# A helical minibinder against a lipoyl-binding domain

The target is a lipoyl-binding domain-containing protein from Eubacteriales, and the sequence shown may be a single domain of it. The starting design is a helical minibinder of 92 residues.

Target sequence: MEFNYDKFAFRVKEYYLYHQDECWVKQEENGLVTVGITDYMQKTGGDVAFVELLEAGAAVKQGGEMGSMETIKTTMTLVAPVSGVIKEVNGALEDEPQQINQDPYGSGWIYKIEPADLAGAKQALMDAKTYFPLMEEKIKNEMTK

Starting design: SRRLTLEELKRILRVVAERGSEEVILRLIRAAAEHYLRVRGARSEEERKREEKKFRRRLNGIKVLARKAGVPEEDLRNLERIVKGLAEEMAQ

Computed backbone of the complex, before any changes:
Amino acid sequence: MEFNYDKFAFRVKEYYLYHQDECWVKQEENGLVTVGITDYMQKTGGDVAFVELLEAGAAVKQGGEMGSMETIKTTMTLVAPVSGVIKEVNGALEDEPQQINQDPYGSGWIYKIEPADLAGAKQALMDAKTYFPLMEEKIKNEMTK
Amino acid sequence: SRRLTLEELKRILRVVAERGSEEVILRLIRAAAEHYLRVRGARSEEERKREEKKFRRRLNGIKVLARKAGVPEEDLRNLERIVKGLAEEMAQ
Repeated sequence: MEFNYDKFAFRVKEYYLYHQDECWVKQEENGLVTVGITDYMQKTGGDVAFVELLEAGAAVKQGGEMGSMETIKTTMTLVAPVSGVIKEVNGALEDEPQQINQDPYGSGWIYKIEPADLAGAKQALMDAKTYFPLMEEKIKNEMTK
Repeated sequence: SRRLTLEELKRILRVVAERGSEEVILRLIRAAAEHYLRVRGARSEEERKREEKKFRRRLNGIKVLARKAGVPEEDLRNLERIVKGLAEEMAQ
């Protein structure tokens, strides 16, 4: 799914879930979820200089902080889209944080999390069809000031 | 030397200023220098390793942004020495 505004194309991955603070969730067949930031967040945040991430084994709560991202514009808080335990951290982001900009839904993934209650977490998550018009509204509001 | 280090820094800053990145690059350089001083003053091996990692992360972030702005790789290879030199001057 794609929304074009001015010179930018904003993409939404259809089979992912979305948290209101601009993190996506990909449900894996092994019971883990993969999480990262949306194309909207990386485009509005700008080029990523580095990330400050938690380690594998750390617990996170849905809506709580799970790290930070330093960009050319600002420091951004990374918000956990599900509660659970971090099982894997994307080690490539230490040396190549630009993967977040180049491929936010793929190689720019941040964590793999074992969710505490995925079914419950989904109550606060949106599918792509619900998220897309909300993203469009944000983009239009930002461009009109 | 201090003069050579300043000339190398100015060369990098001129390139990043053309792309509007000078302010953020200077902020990151200052932060990296501060973490380097904390490495030098660390009171435990655990503190030293933690601060070294923070220094390396910010140094790499400066390189990522400077490279995107068009700074040649030759100048980026000097960046660690430049930041360490600045940190030592800050400690004076």

Nothing here is measured experimentally: all structures and effects on binding are computational predictions.

The binder meets the target with helices 2 and 3. On helix 2, V24 rests against target loop residue I72, L28 lies against target F50 and E70, and R27 forms a salt bridge with that same glutamate. On helix 3, R57 and R58 flank target F50 and both pair with target E52, with R57 also reaching target E94. Farther along, binder L65 covers target D47, A49 and I72, and binder K68 pairs with target D47.

Each candidate carries substitutions in the binder and is compared with the baseline, the best design up to that point.

## Helix 3 and the acidic patches at target D47 and E94

N60R/K68H is computed to be strongly unfavorable. In the baseline, binder N60 only grazes target E94 and D95, while K68 makes a salt bridge with target D47. The candidate has no reliable placement on the target, so its contacts cannot be read. Histidine is shorter than lysine and mostly uncharged, which may cost the salt bridge, but the bulkier arginine could also contribute. The starting design remains the baseline.

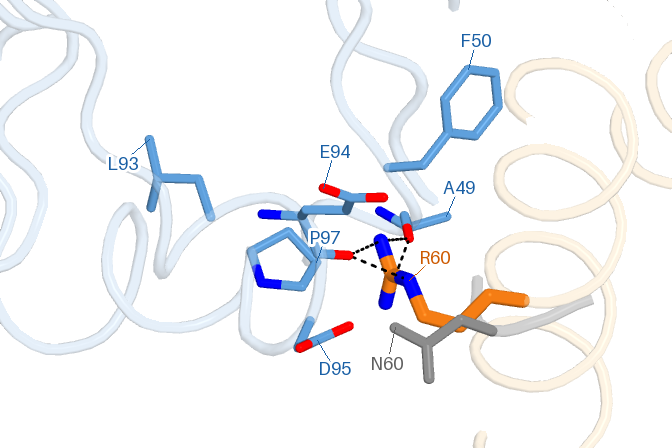
Binder N60R near target E94, D95 and P97, with the old side chain in gray, the new one in orange and target residues in blue. In every panel, a dashed line is a polar contact in that particular model; the text follows the consensus of the predictions, so the two can differ.

V64T/A69Y is computed to be favorable and becomes the baseline. Binder A69 has no lasting contact, whereas tyrosine reaches far enough to hydrogen-bond with target D47 and lay its ring against target I72. Position 64 stays peripheral, trading a light touch on target V48 for one on Q98. Elsewhere, binder I25 gains contact with target I72, R57 and R58 give up their salt bridges to target E52, and R58 pairs with target E70. The tyrosine offers the more visible explanation, though the two substitutions are not separated.

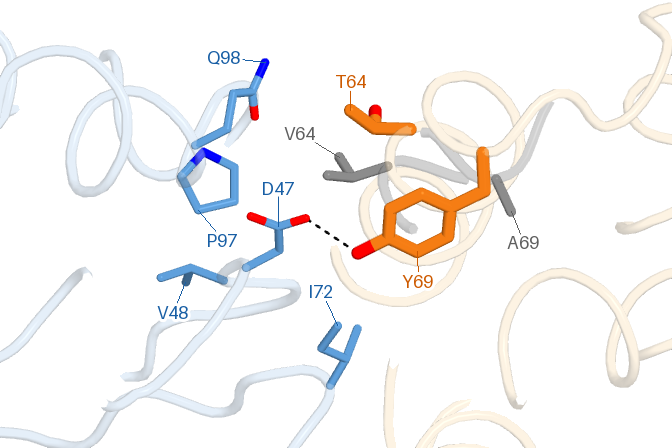
Binder V64T and A69Y with target D47, V48, I72 and Q98.

For R11K/T64V, the computed effect is unfavorable, and the baseline stands. Position 11, on helix 1, makes no sustained target contact as either residue, and valine at 64 skims target Q98 just as threonine does. Binder N60 even gains a hydrogen bond to the backbone of target D95. These contacts do not explain the decline.

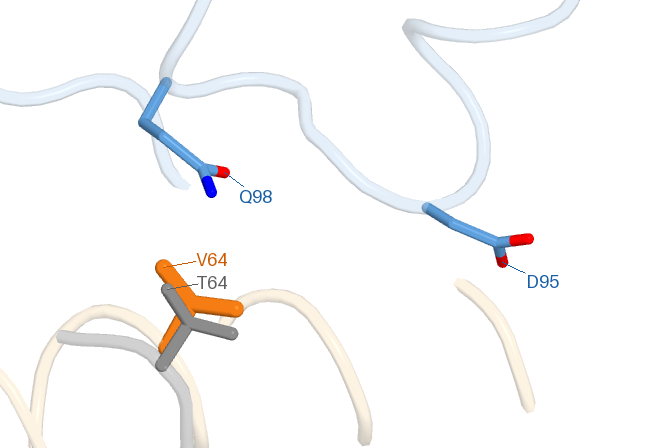
Binder T64V beside target D95 and Q98.

R19W/K53Y is computed to be strongly unfavorable and is dropped. Position 19, on helix 1, remains at the fringe of target I72 despite the large new ring. At 53, a salt bridge to target E94 becomes a neutral hydrogen bond. That acidic patch may prefer a positive partner, although an exposed tryptophan could carry its own cost.

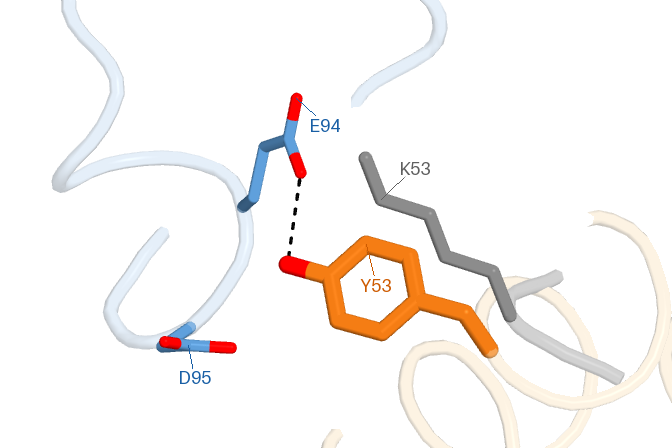
Binder K53Y next to target E94 and D95.

## Helices 2 and 3 across target F50 and the I72 loop

The pair V24Y/R58I is computed to be highly unfavorable, leaving the baseline as it is. Binder V24 sits against target I72 and K73, and R58 combines contact with target F50 and a salt bridge to E70. After substitution the model cannot settle on a binding arrangement. Tyrosine may crowd the loop, while isoleucine has neither the reach nor the charge of arginine.

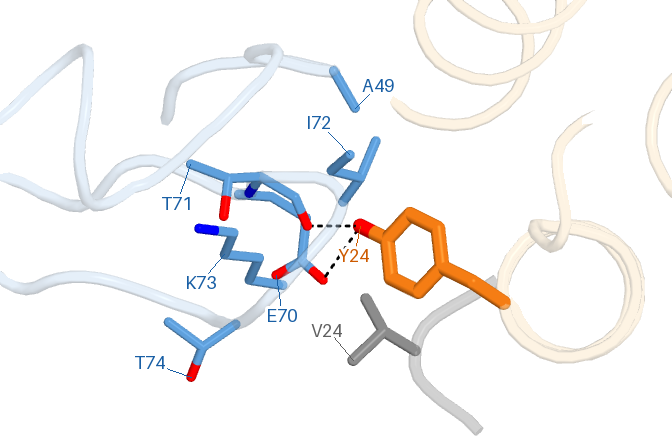
Binder V24Y by the target stretch from E70 to T74.

R57N/R58K is also computed to be strongly unfavorable and is not kept. Binder R57 lies against target F50 and E94 and hydrogen-bonds to the backbone of V51 and E94; the shorter asparagine retains only contact with E94. Lysine at 58 still meets target F50, but its salt bridge goes to E52 instead of E70. Keeping a positive charge there is not enough in this pair, perhaps because position 57 no longer helps cover the aromatic ring.

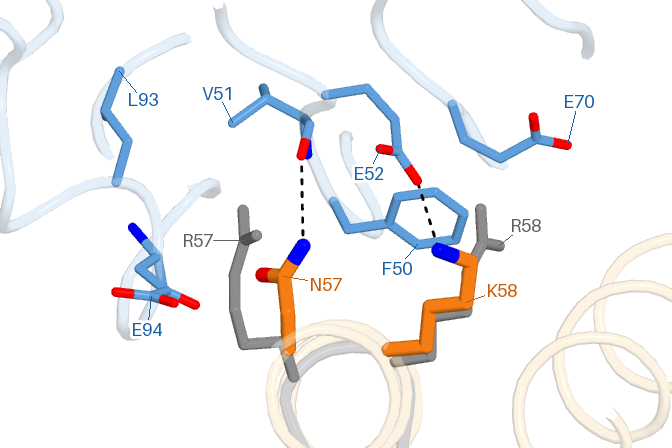
Binder R57N and R58K around target F50, V51, E52, E70 and E94.

With L28M/G61E, the computed change is strongly unfavorable, and neither substitution carries forward. Binder L28 contacts target E70, and G61 lies just within reach of target A49. No dependable complex emerges for the candidate. A glutamate where there was no side chain plausibly adds both crowding and negative charge against an acidic surface, though the methionine may share the responsibility.

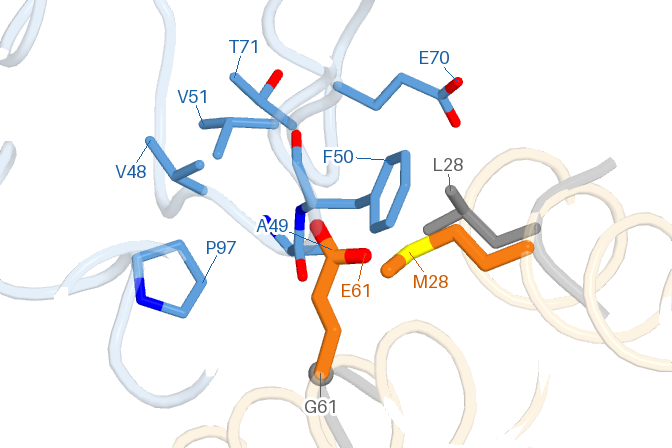
Binder L28M and G61E near target A49, F50 and E70, with the variant laid onto the earlier design's pose.

I25L/K53I is computed to be unfavorable by a wide margin and is set aside. Leucine at 25 loses the contact that isoleucine makes with target I72, despite being the same size. Isoleucine at 53 loses the salt bridge to target E94 and finds no other partner. Either loss could matter, and this is the second poor result to remove that lysine.

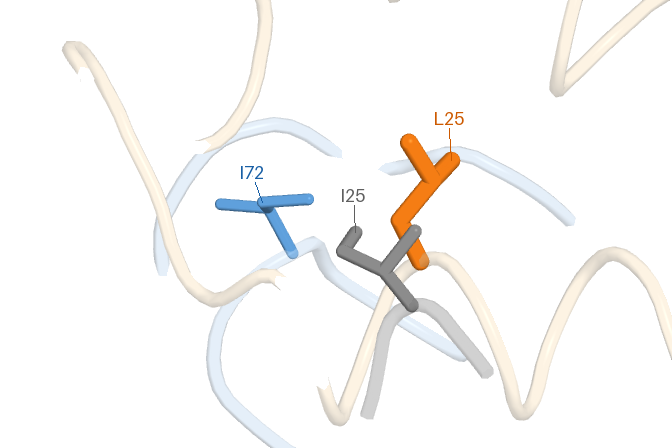
Binder I25L beside target I72.

V24G/L65I is computed to be strongly favorable and gives a new baseline. Glycine gives up the valine's contacts with target I72 and K73, leaving only a faint touch on I72, while isoleucine at 65 meets target D47 and A49 as leucine did. The gains appear nearby: binder S21 now rests against target I72, and R27 hydrogen-bonds to the backbone of target T71 and I72. A reasonable inference is that removing a side chain lets helix 2 settle against the loop, although L65I may also help.

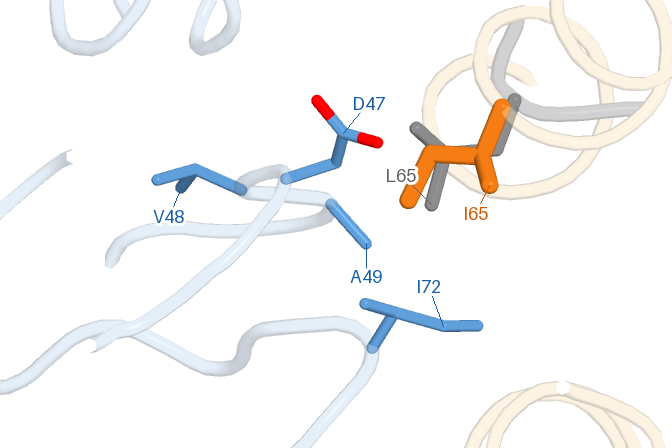
Binder L65I with target D47, V48, A49 and I72.

G24F/R58Y is computed to be strongly unfavorable, so the baseline holds. Phenylalanine makes more direct contact than glycine, reaching target A49, T71 and I72. However, the binder shifts, S21 and I25 lose target I72, and R27 loses its hydrogen bond to target T71. Tyrosine at 58 keeps target F50 but not the E70 salt bridge. The ring at 24 seems to win its contacts at the expense of its neighbors.

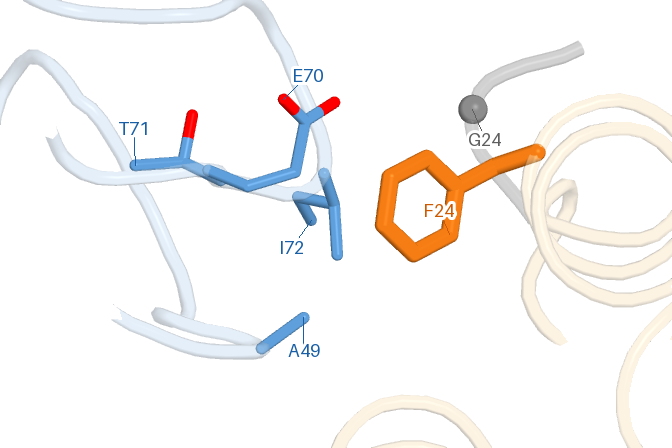
Binder G24F against target A49, E70, T71 and I72.

## The surface around target F50, E70 and E94

R58W/Y69W is computed to be roughly neutral and does not replace the baseline. Tryptophan at 58 lies across target F50 and E70, and binder R27 takes over the salt bridge to E70. Tryptophan at 69 only brushes target D47, without the tyrosine's hydrogen bond or its contact with I72. Gains and losses may cancel here, but neither R58 nor Y69 appears indispensable.

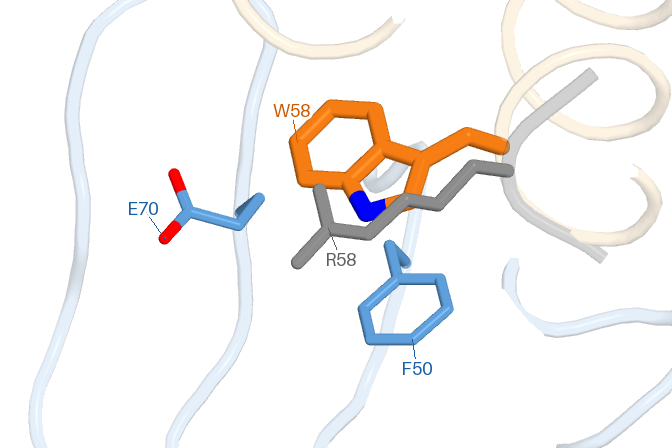
Binder R58W with target F50 and E70.

The computed effect of L28K/R58Q is strongly unfavorable, and the candidate is discarded. Binder L28 now nestles among target A49, T71 and I72, while R58 contacts target F50 and E70. The candidate's position on the target is too uncertain to assign contacts. Lysine would bring a charge into a largely nonpolar niche, and glutamine offers neither arginine's charge nor tryptophan's broad surface.

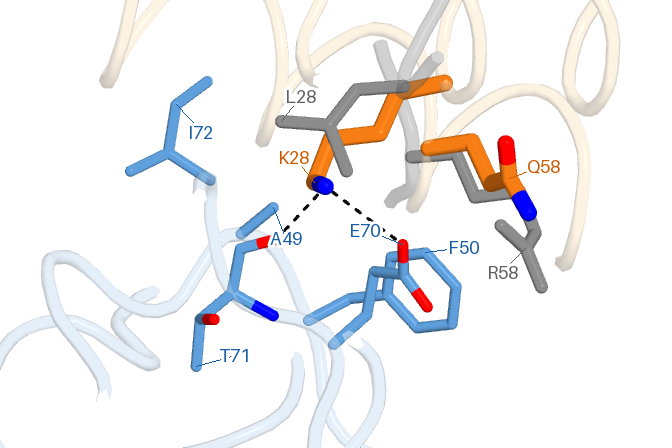
Binder L28K and R58Q near target A49, F50, E70, T71 and I72.

L28M/N60P is computed to be highly unfavorable as well, and the baseline is unchanged. Methionine keeps target A49 but exchanges T71 and I72 for E70, suggesting a poorer fit to the loop than branched leucine. Proline still touches target D95 but loses the asparagine's hydrogen bond to its backbone, and it may distort helix 3. The salt bridge from binder K54 to target E52 also disappears.

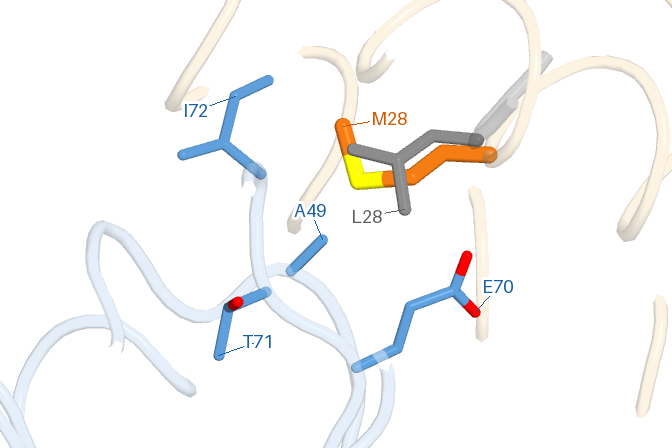
Binder L28M among target A49, E70, T71 and I72.

R27A/R57H is computed to make little difference and is not adopted. Alanine loses the hydrogen bonds from R27 to the backbone of target T71 and I72, along with contact with T74. Histidine at 57 stays against target F50 and E94, and a hydrogen bond to D95 replaces the E94 salt bridge. Either both arginines are dispensable, or a gain at one position hides a loss at the other.

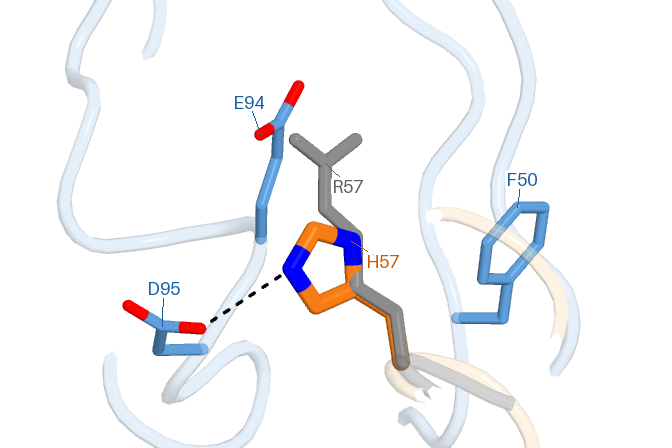
Binder R57H with target F50, E94 and D95.

S21K/R57Q is computed to be favorable, and both substitutions enter the baseline. Lysine at 21, on helix 2, keeps contact with target I72 and offers it a longer aliphatic chain. Glutamine at 57 remains against target F50 and E94 without a salt bridge, so charge seems optional there. Binder R27 gains a salt bridge to target E70 and a hydrogen bond to the T74 backbone, while R58 releases E70 and K54 draws against target E52. The benefit cannot be assigned to either substitution alone.

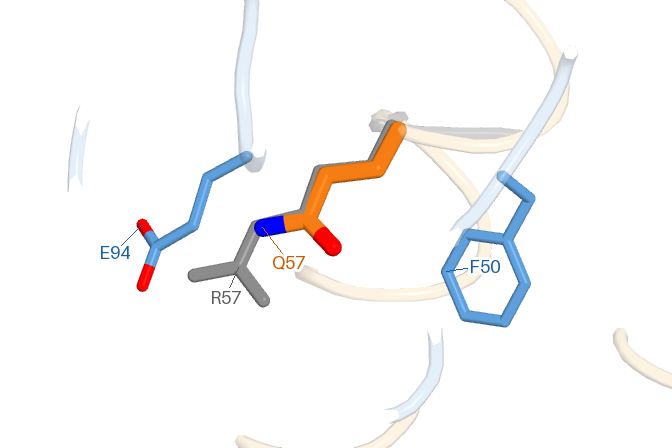
Binder R57Q beside target F50 and E94.

## Target D47 and the rim of the I72 loop

Q57I/Y69E is computed to be unfavorable and is left behind. Isoleucine preserves the contacts with target F50 and E94. Glutamate at 69, however, replaces a hydrogen bond to target D47 with a like charge close to it, making repulsion a likely contributor. Binder R27 also loses its bonds to target E70 and T74, with R58 taking up E70 again.

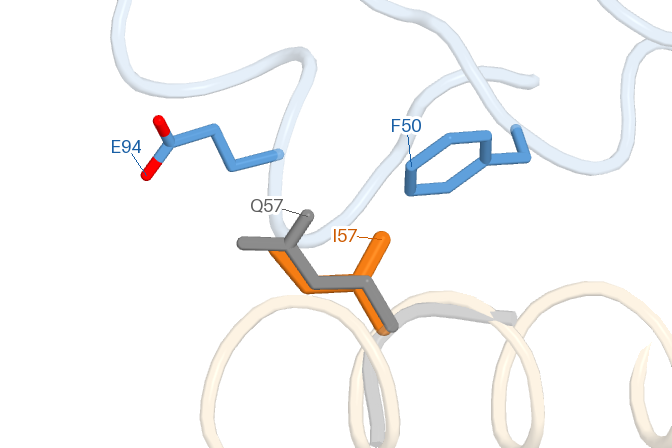
Binder Q57I against target F50 and E94.

For R27Q/Y69P, the computed outcome is strongly unfavorable, and the baseline stays. Glutamine only grazes target K73, giving up the arginine's salt bridge to E70 and backbone hydrogen bonds to T71 and T74. Proline loses target D47 and may disrupt helix 3. Because R27A was tolerated in another pair, losing the arginine may not account for the whole effect.

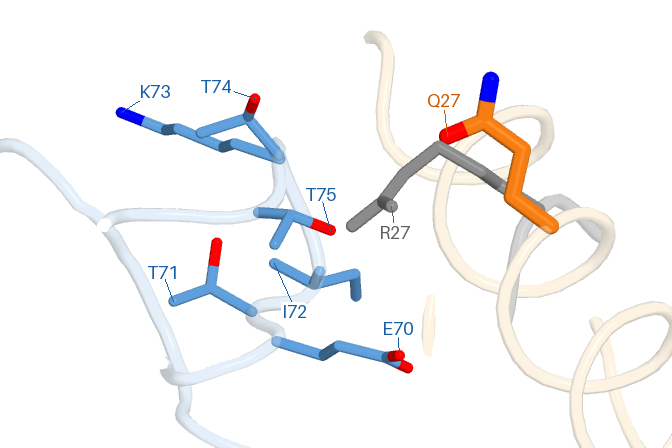
Binder R27Q along the target stretch from E70 to T75.

G24V/I65M is computed to be strongly unfavorable and is not retained. Valine restores direct contact with target I72, and methionine adds I72 to the contacts with target D47 and A49. Meanwhile, binder K21 and I25 lose that same isoleucine, and R27 loses its hydrogen bond to target T74. As with phenylalanine at 24, added bulk appears to displace neighboring contacts, though here the methionine could be involved too.

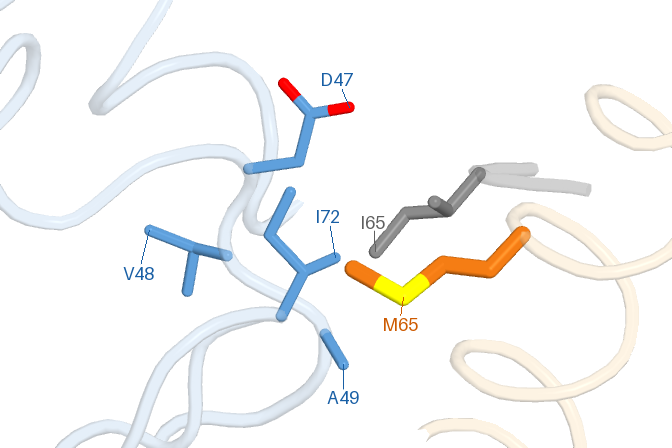
Binder I65M with target D47, V48, A49 and I72.

## The resulting complex

The best design overall carries S21K/V24G/R57Q/V64T/L65I/A69Y. It is computed to be much more favorable than the starting design, and its interface is predicted with confidence.

Final design: SRRLTLEELKRILRVVAERGKEEGILRLIRAAAEHYLRVRGARSEEERKREEKKFRQRLNGIKTIARKYGVPEEDLRNLERIVKGLAEEMAQ

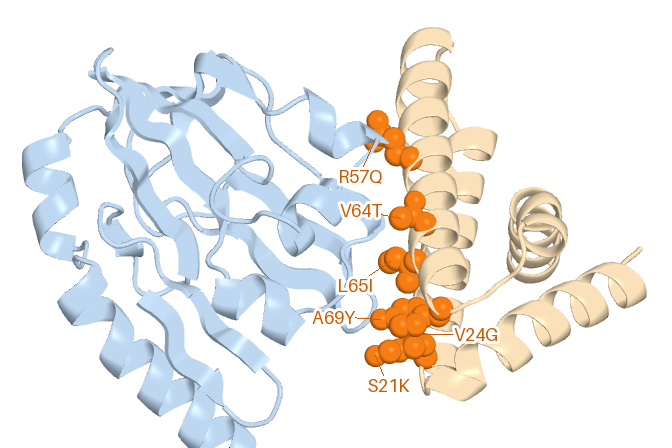
The whole final complex, with the target in pale blue, the binder in pale orange and side chains that differ from the start as orange spheres.

## What this target wants from a binder

Because substitutions come in pairs, preferences at single positions are inferences. The predictions favor a close fit of helix 2 around target I72, with binder K21, I25 and L28 supplying aliphatic surface and glycine at 24 leaving room. Binder R27 adds bonds to target E70 and the loop backbone, although its loss is tolerated alongside R57H.

At target F50, the predictions favor side chains long or broad enough to cover the ring: K54, glutamine at 57 and arginine at 58. Histidine at 57 and tryptophan at 58 are each tolerated in the pair tested. The surrounding acidic residues are best met by positive charges and hydrogen-bond donors, with binder K53 at target E94, K54 at E52, N60 at the D95 backbone, and K68 and Y69 at D47. Binder I65 covers target D47 and A49, and T64 is retained without a clear contact role.

The predictions argue against bulk at 24, methionine or lysine at 28, loss of the lysine at 53, acidic residues at 61 or 69, and proline at 60 or 69. Above all, they favor side chains that let their neighbors reach the target, even when a larger residue would make more contact itself.